The target is the LPS-assembly lipoprotein LptE from Betaproteobacteria.

Target sequence: MSWSSRARLCALVVLTATLAACGFHLRGQATYVFSSVYVNVAGAPVFESELKRSLEGAGSAKLAPTAAAADVILNIPPIVDEKDVLSLSAGGSVREFSLLMRVGFRLHDKDGLDWLPPGEVVVRRSYTFNETEVLARDAEEQRLLREMQSDAIAQLIRRLQAAKRP

Starting nanobody (VHH), numbered sequentially along the chain, as is the target: EVQLVESGGGLVQPGGSLRLSCAASGFSFSSAYMSWVRQAPGKGLEWIGRISMLDNIQYNPSLKSLVTISRDNSKNTLYLQMNSLRAEDTATYYCARDEYGNYALDYWGQGTTVTVSS

Structure prediction before any mutation:
């Protein structure tokens, strides 16, 4: 039993405990500077439903039933999404596709003052076209679409957490 | 082969509602963008709206208060709900595939006719 071996073990235990303690204290007091939000999403009912669930899951703000009842109004214009060819094989057939999702947003109060600069969340994914496995390609594309939507919502939530009273 | 078959058209009174269906086959429906287009008698084509693979919808601004587009991938079916119909909504309604979401409508159905008349 050497003195240096005990000191190294104790240092590792203390370091591990401090990292764990930091993890427990990373959550803030309130997630948002606003207490209530009215969510208005143009033409995207699935996105709107998942966004509302994520806002409620964060716990610090309530969904308002009307714009008049809310501290802030979140407006999301029609979401742009696209599927583009990225590359071709040597034979000229499509080899890779790009999926793009672009979510614009504006967060303002009833007086029209922005609590966050108007912005856009951009999510991009790609996948390789497999000419011999159509079902596997469709499954991968559907997985990426679900992941892209979740990613866009997560990014939007982080943007909303940076809001400041004007 | 790609096939699109519209149904649900007919005679409806002003102020009424109607839901059109488009049955799709011969392609991966869930991987396609889909559009509704209409043509009134003696008029040009009027785009109604487009639904993406994520169910994100862009509407013709002049029609967005009158229509709702949806899809059911388990049934390979595209829907158009129309409310508060007026005589000027009399038209043949087409569904069309926009495979890449670039408004290049490559396959069209035969259309279903909606007549709004008292």
């Amino acid at each position: 039993m050497s003195w240096s071996s005990r000191a190294r073990l104790c240092a590792l235990v203390v370091l591990t405990a401090t990292l764990a303690a930091c993890g427990f204290h990373l959550r803030g007091q309130a997630t948002y500077v606003f207490s209530s939000v009215y969510v208005n999403v143009a033409g995207a009912p699935v996105f709107e439903s998942e966004l509302k669930r994520s806002l409620e899951g964060a716990g610090s703000a309530k969904l308002a039933p009307t714009a008049a009842a809310a501290d802030v109004i979140l407006n999301i214009p029609p979401i742009v999404d696209e599927k583009d060819v990225l590359s071709l094989s040597a034979g000229g057939s499509v080899r890779e596709f790009s999926l793009l999702m672009r979510v614009g947003f504006r967060l303002h109060d009833k007086d029209g003052l922005d609590w966050l600069p108007p912005g856009e969340v951009v999510v991009r994914r790609s996948y390789t076209f497999n000419e011999t496995e159509v079902l596997a390609r469709d499954a991968e594309e559907q997985r990426l679409l679900r992941e892209m939507q979740s990613d866009a919502i997560a990014q939007l939530i982080r943007r909303l957490q940076a809001a400041k009273r004007p | 082969e790609v096939q699109l078959v519209e149904s649900g058209g007919g005679l409806v009174q002003p102020g009424g509602s109607l839901r059109l269906s488009c049955a799709a086959s011969g392609f991966s429906f869930s991987s396609a963008y889909m559009s509704w287009v209409r043509q009134a008698p003696g008029k040009g084509l009027e785009w109604i709206g487009r639904i993406s693979m994520l169910d994100n919808i862009q509407y013709n601004p002049s029609l967005k208060s009158l229509v709702t587009i949806s899809r059911d991938n388990s049934k390979n079916t595209l829907y158009l709900q129309m409310n508060s119909l007026r005589a000027e909504d009399t038209a043949t309604y087409y569904c069309a595939r926009d495979e890449y979401g670039n408004y290049a409508l490559d396959y069209w159905g035969q259309g279903t006719t909606v007549t709004v008349s008292s």

All structures and changes in binding described here were computed, and none was measured.

The first candidate carried N56→Y in the binder's CDR2 and was predicted to improve binding greatly. The asparagine had rested against target I79 and hydrogen-bonded to target D81. Tyrosine gave up that bond but spread over the target's A44, F47, I79 and M101 and hydrogen-bonded to its Q149. An aromatic ring with a polar tip probably suited this hydrophobic patch and its polar rim. Elsewhere, binder R50 gained a salt bridge to target D81 and binder Q58 met target P78, while binder Y33, L54 and I57 lost some contact. This design became the template, the best so far and the basis for further replacements.

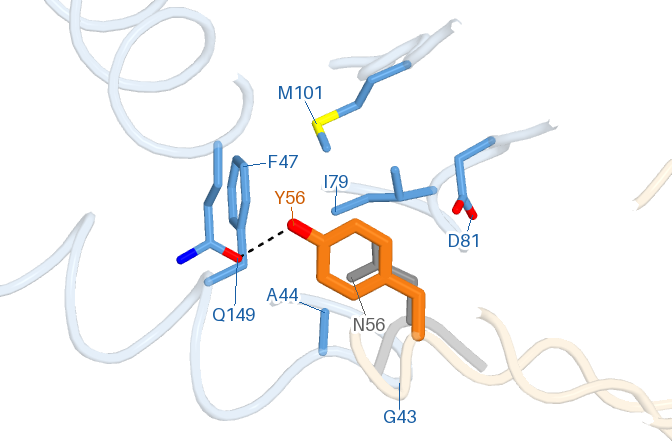
N56→Y, with the old side chain in gray, the new one in orange and target residues, including A44, F47, I79, M101 and Q149, in blue. The close-ups each come from a single predicted structure, whose polar contacts are dashed; the description keeps to bonds found in a majority of the models.

With Q58→N, also in CDR2, computed binding stayed about level. Glutamine had leaned on target P78, whereas the shorter asparagine only grazed target P78 and I79, suggesting that this packing was worth little. The template was kept.

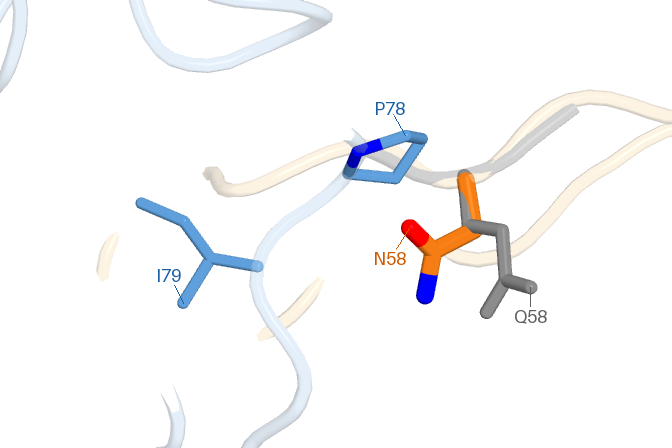
Q58→N beside target P78 and I79.

The CDR2 replacement R50→N was predicted to impair binding. Arginine had held target D81 through both a salt bridge and a hydrogen bond to its backbone. Short, neutral asparagine made no lasting contact, and binder Y33 also stopped packing against target E82. This acidic stretch of target strand seemed to favor a long, positive side chain, and R50 stayed.

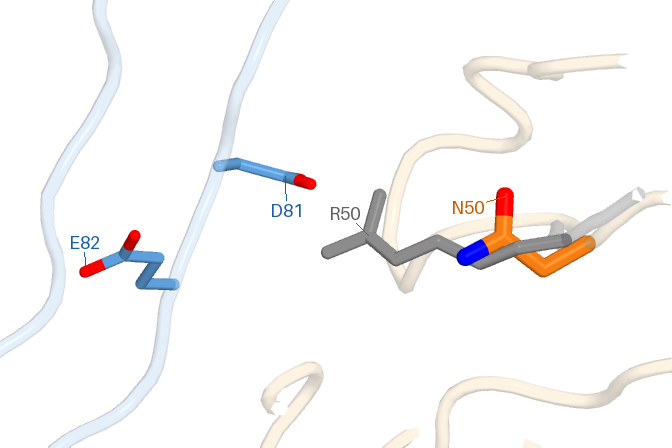
R50→N with target D81 and E82.

A candidate combining S52→G + D55→G + N102→K came out ahead in the prediction. In CDR3, N102 had only brushed target E82, but lysine formed salt bridges with target E82 and D84. CDR2 positions 52 and 55 remained marginal neighbors of target D81 and G43, respectively. Binder Y56, I57 and Q58 gained contacts, while binder Y33 lost a hydrogen bond to target D81. The new charge pairing was a plausible cause, although its effect could not be separated from that of the glycines. All three replacements entered the template.

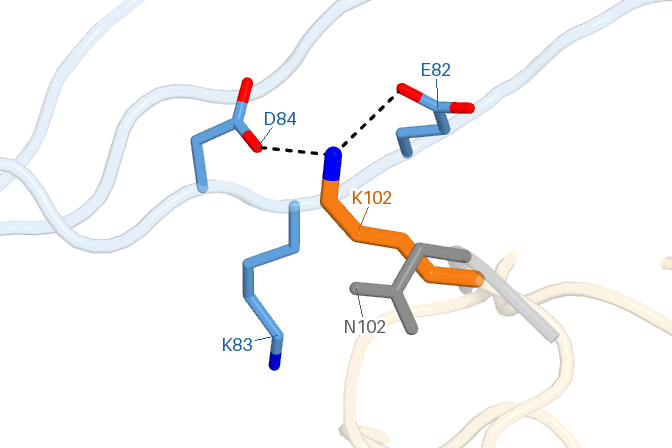
N102→K facing target E82, K83 and D84.

Computed binding went down sharply with M53→W + G101→H, which was discarded. In the template, M53 of CDR2 lay against target K83, E141 and L145, and G101 of CDR3 sat at the edge of target D81 and E82. The candidate could not be placed reliably on the target, so its contacts were unknown. Either bulky ring might have crowded the interface.

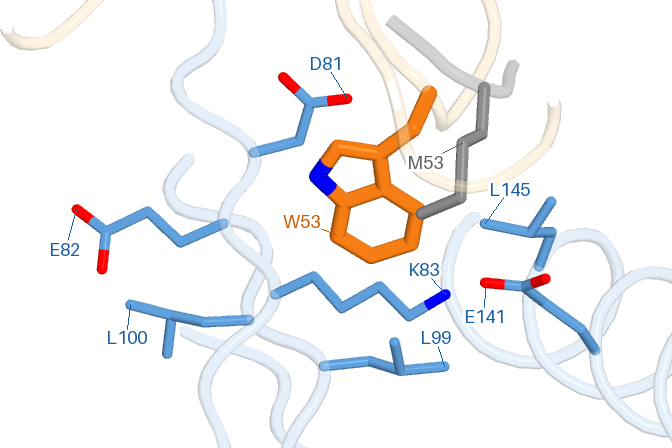
M53→W among target residues including K83, E141 and L145.

The pair Y33→F + Y56→V fell far behind the template in the prediction. Y33 in CDR1 had packed against target D81 and E82 and hydrogen-bonded to the latter's backbone. Phenylalanine lacks the hydroxyl for such a bond, and valine is probably too short to span the patch that binder Y56 covered. No dependable complex emerged to show which loss mattered more, and both tyrosines were retained.

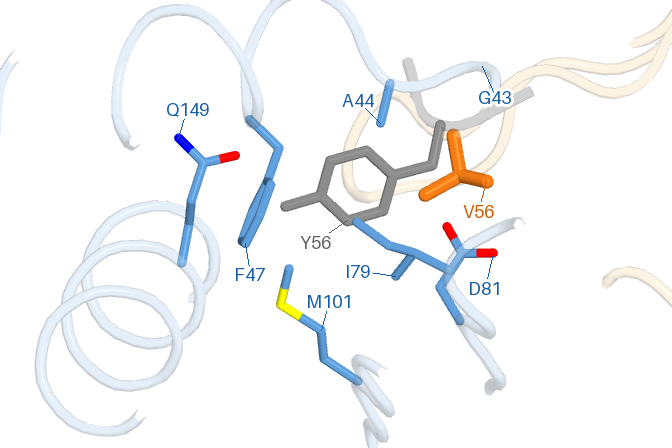
Y56→V with target A44, F47, I79, M101 and Q149.

G52→S + Y56→N restored two starting residues and was predicted to diminish binding. Both hydrogen-bonded to target D81, but the packing at binder position 56 shrank to target I79 alone and the bond to target Q149 disappeared. Binder Q58 also lost its bond to the target I79 backbone. The added polar contacts apparently did not make up for the ring, and the template stood.

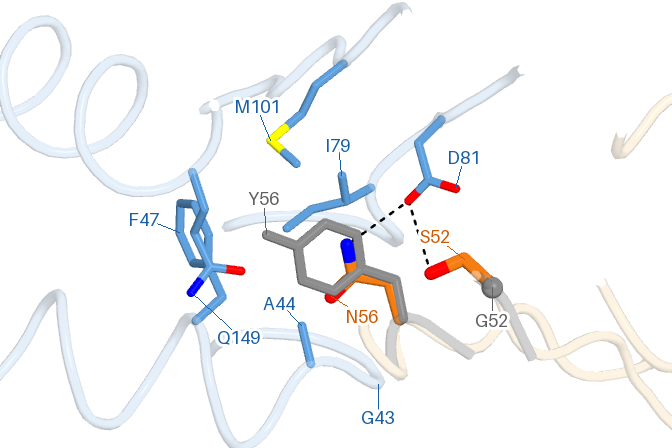
Y56→N and G52→S near target F47, I79, D81 and M101.

Next came G55→L + E99→R + G101→D, for which computed binding dropped steeply. The original residues had made only glancing contact: G55 in CDR2 with target G43, and E99 and G101 in CDR3 with the target's D81 to K83 stretch. The candidate had no trustworthy placement and was set aside. Losing glycines might have strained the loops, or the aspartate might have been repelled by target D81 and E82, but the contacts did not settle the cause.

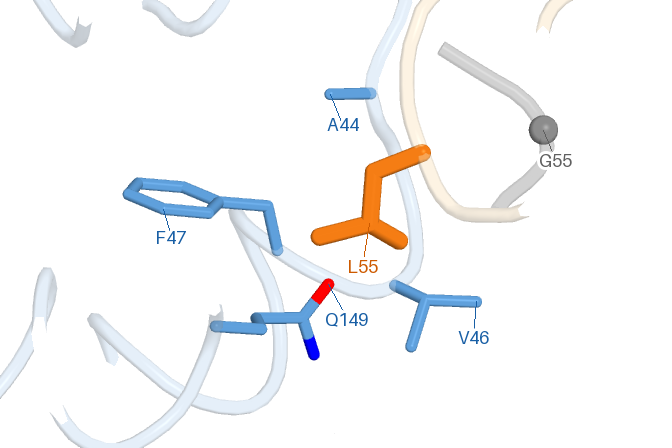
G55→L, laid onto the earlier design's pose, with target A44, V46, F47 and Q149.

Q58→N + E99→P was predicted to boost binding. The contacts did not explain this: binder position 58 gave up its packing against target P78 and its bond to the target I79 backbone, while proline, like the glutamate before it, hardly reached target K83. Since Q58→N had been neutral on an earlier template, proline may have helped by stiffening CDR3 or removing a negative charge near an acidic surface, but it was not tested alone. Both replacements were carried into the template.

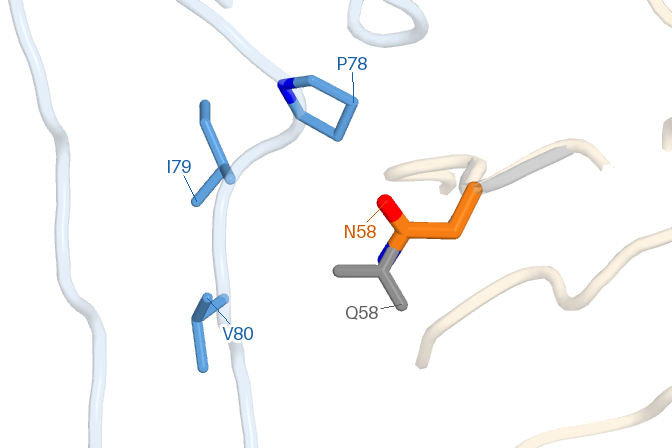
Q58→N alongside target P78, I79 and V80.

On its own, M53→W was predicted to impair binding severely. Methionine's fit against target K83, E141 and L145 gave way to a complex too uncertain to interpret. Here tryptophan alone was enough to do the damage, probably because a flexible chain could settle into a space that a rigid double ring could not. M53 remained.

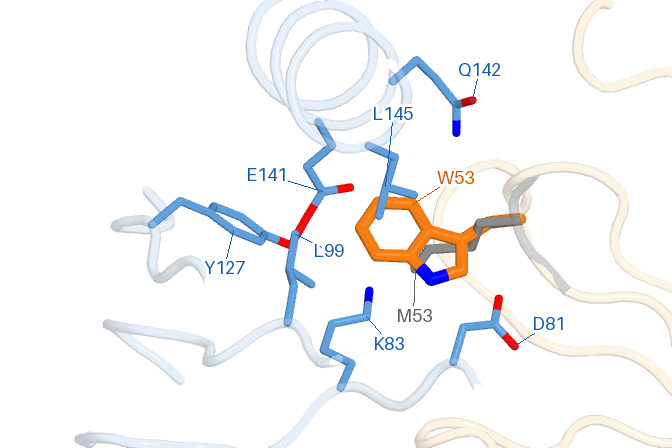
M53→W surrounded by target K83, L99, E141, Q142 and L145.

The candidate bearing R50→Y came out behind in the prediction. Tyrosine merely skimmed target I79 and D81, losing arginine's salt bridge and backbone hydrogen bond, and new packing of binder N58 against target P78 did not compensate. With both a small and a large neutral residue falling short, positive charge looked important here, and arginine was kept.

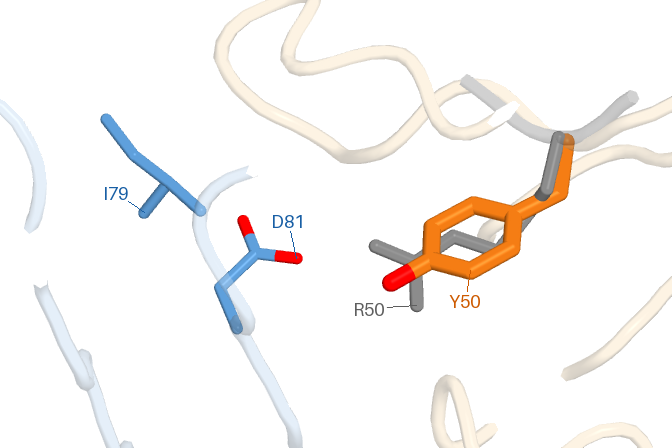
R50→Y next to target I79 and D81.

F29→S + S31→N + Y56→N sent computed binding far down and was not adopted. In CDR1, position 29 had no stable target contact either way, though phenylalanine there commonly supports the loop from within. Binder N31 still reached target D138 and E141 but lacked the backbone bond that S31 had made to target K83. Binder N56 kept only the packing against target I79. Binder S28 also lost target D138 and binder M53 lost target K83, so the damage may have been spread across both loops.

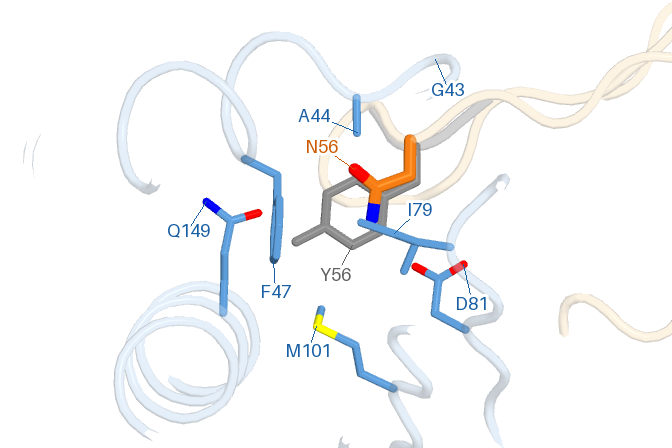
Y56→N with target A44, F47, I79 and Q149.

Made singly, Y56→N was predicted to diminish binding. Tyrosine's broad packing and its bond to target Q149 faded to faint contacts, despite gains between binder L54 and target Q149 and between binder N58 and the target I79 backbone. This supported keeping the ring. The milder drop also suggested that the CDR1 replacements had added to the previous candidate's loss.

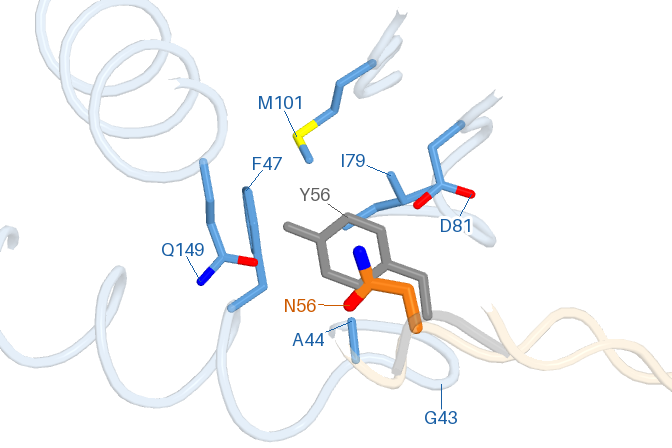
Y56→N amid target G43, A44, I79, D81, M101 and Q149.

With G52→N + L54→Y in CDR2, the prediction put the candidate far behind the template. Binder G52 had lain just within reach of target D81, and binder L54 had rested on target L145. No reliable arrangement was found for the new residues. Both added bulk, so crowding at either site was possible, and neither was kept.

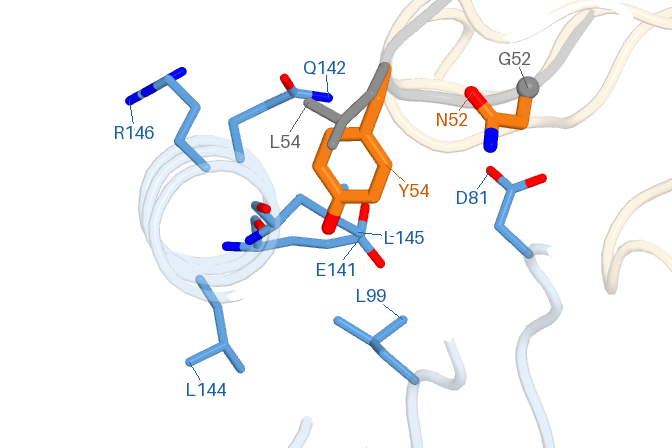
L54→Y and G52→N, laid onto the earlier design's pose, near target D81, Q142, L145 and R146.

G52→S + Y56→N was tried again on the current template, and computed binding went down. This time serine scarcely met target D81, while binder N56 and Y33 hydrogen-bonded to it. Position 56 lost its hydrophobic packing and its bond to target Q149. Extra bonds to that aspartate again seemed a poor trade, and the template was unchanged.

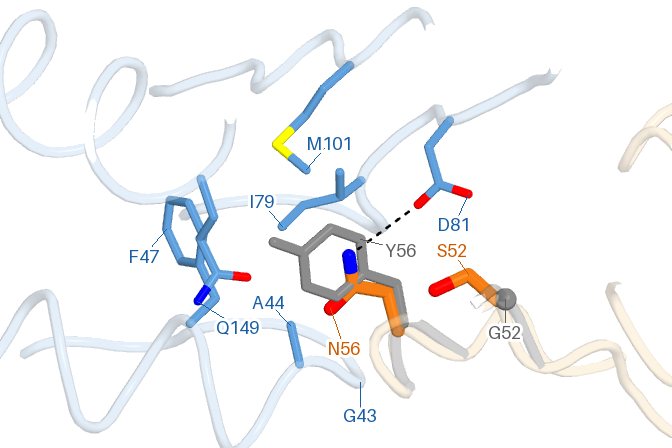
Y56→N and G52→S with target A44, I79, D81 and Q149.

Y56→I was predicted to impair binding. Isoleucine still packed against target I79 and D81 but lost target A44, F47 and M101, and its side chain could not hydrogen-bond to target Q149. Hydrophobic character alone therefore appeared insufficient without the reach and hydroxyl of tyrosine, which stayed.

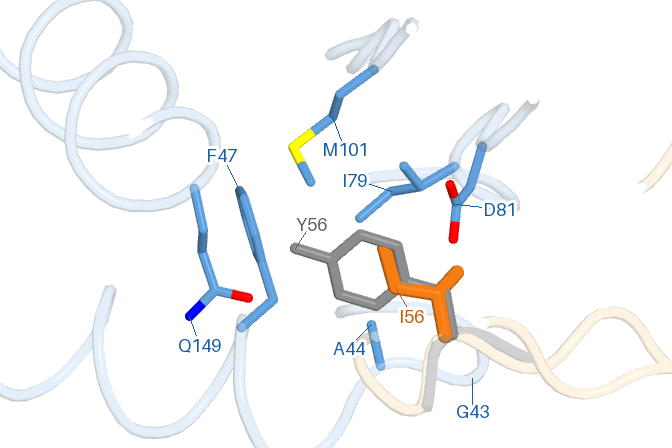
Y56→I beside target F47, I79, D81 and M101.

L54→D brought a large fall in computed binding. Leucine had made a nonpolar contact with target L145, whereas the aspartate candidate yielded no credible bound model. A charged group is costly to strip of water against a hydrophobic side chain, and acidic residues on the same target helix may have added repulsion. Leucine was retained.

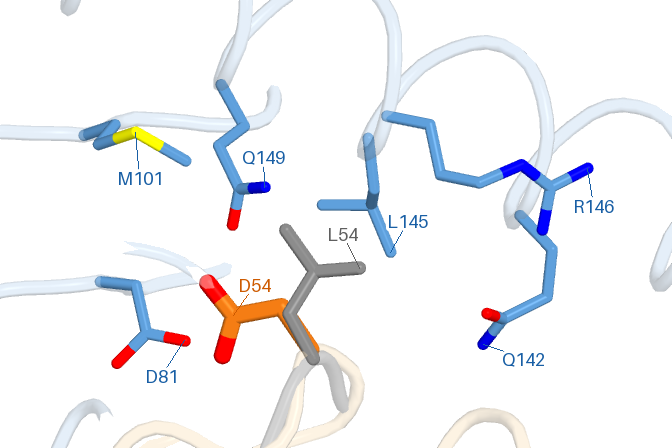
L54→D, laid onto the earlier design's pose, with target M101, Q142, L145 and R146.

The combination L54→K + I57→G + N58→L came out far behind in the prediction and was dropped. Binder L54 had contacted target L145, binder I57 had both packed against target G43 and shared a backbone hydrogen bond with it, and binder N58 had been peripheral. The new contacts could not be modelled with confidence. A charge at position 54 and a looser backbone at 57 were both plausible causes, but neither was isolated.

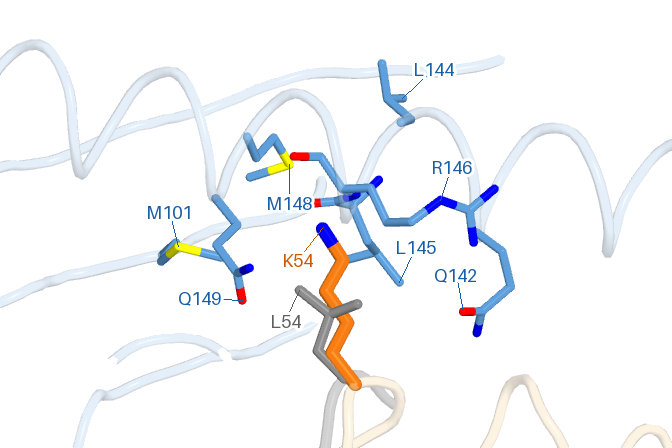
L54→K, laid onto the earlier design's pose, near target L145, R146 and Q149.

The best design overall carried S52→G + D55→G + N56→Y + Q58→N + E99→P + N102→K. It was predicted to bind far better than the starting nanobody, with a confidently modelled interface.

Final sequence: EVQLVESGGGLVQPGGSLRLSCAASGFSFSSAYMSWVRQAPGKGLEWIGRIGMLGYINYNPSLKSLVTISRDNSKNTLYLQMNSLRAEDTATYYCARDPYGKYALDYWGQGTTVTVSS

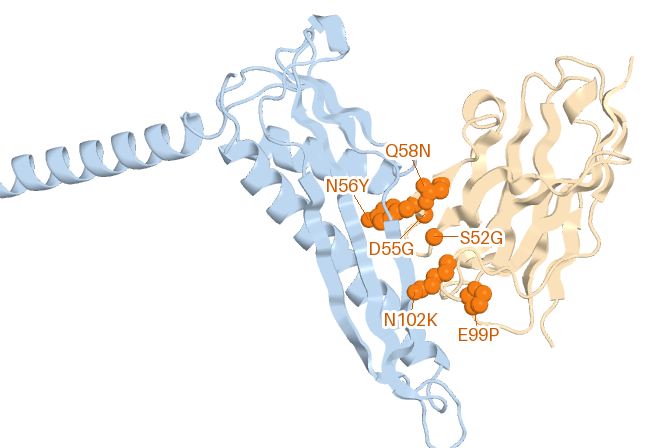
The whole final complex, with the target in pale blue, the binder in pale orange and side chains that differ from the start as orange spheres.

For this target, the predictions favored a CDR2 that covered hydrophobic surface with well-fitted side chains. Single replacements supported tyrosine at binder position 56, spanning target A44, F47, I79 and M101 and bonding to target Q149. They also supported flexible methionine at 53 and nonpolar leucine at 54, both against target L145. Along the target's acidic strand, positive charge was favored: binder R50 at target D81 and, on evidence from a combined change only, binder K102 by target E82 and D84.

The modelled interface also rested on binder S28 and S31 bonding to the helix around target D138, binder Y33 and Y100 lying along the target's D81 to V85 strand, and binder I57 pairing with the target G43 backbone, though none of these was varied alone. The predictions argued against smaller residues at binder position 56, neutral ones at 50, tryptophan at 53 and aspartate at 54. Less directly, they counseled caution with lysine or tyrosine at 54, with replacing binder G101, and with disturbing CDR1.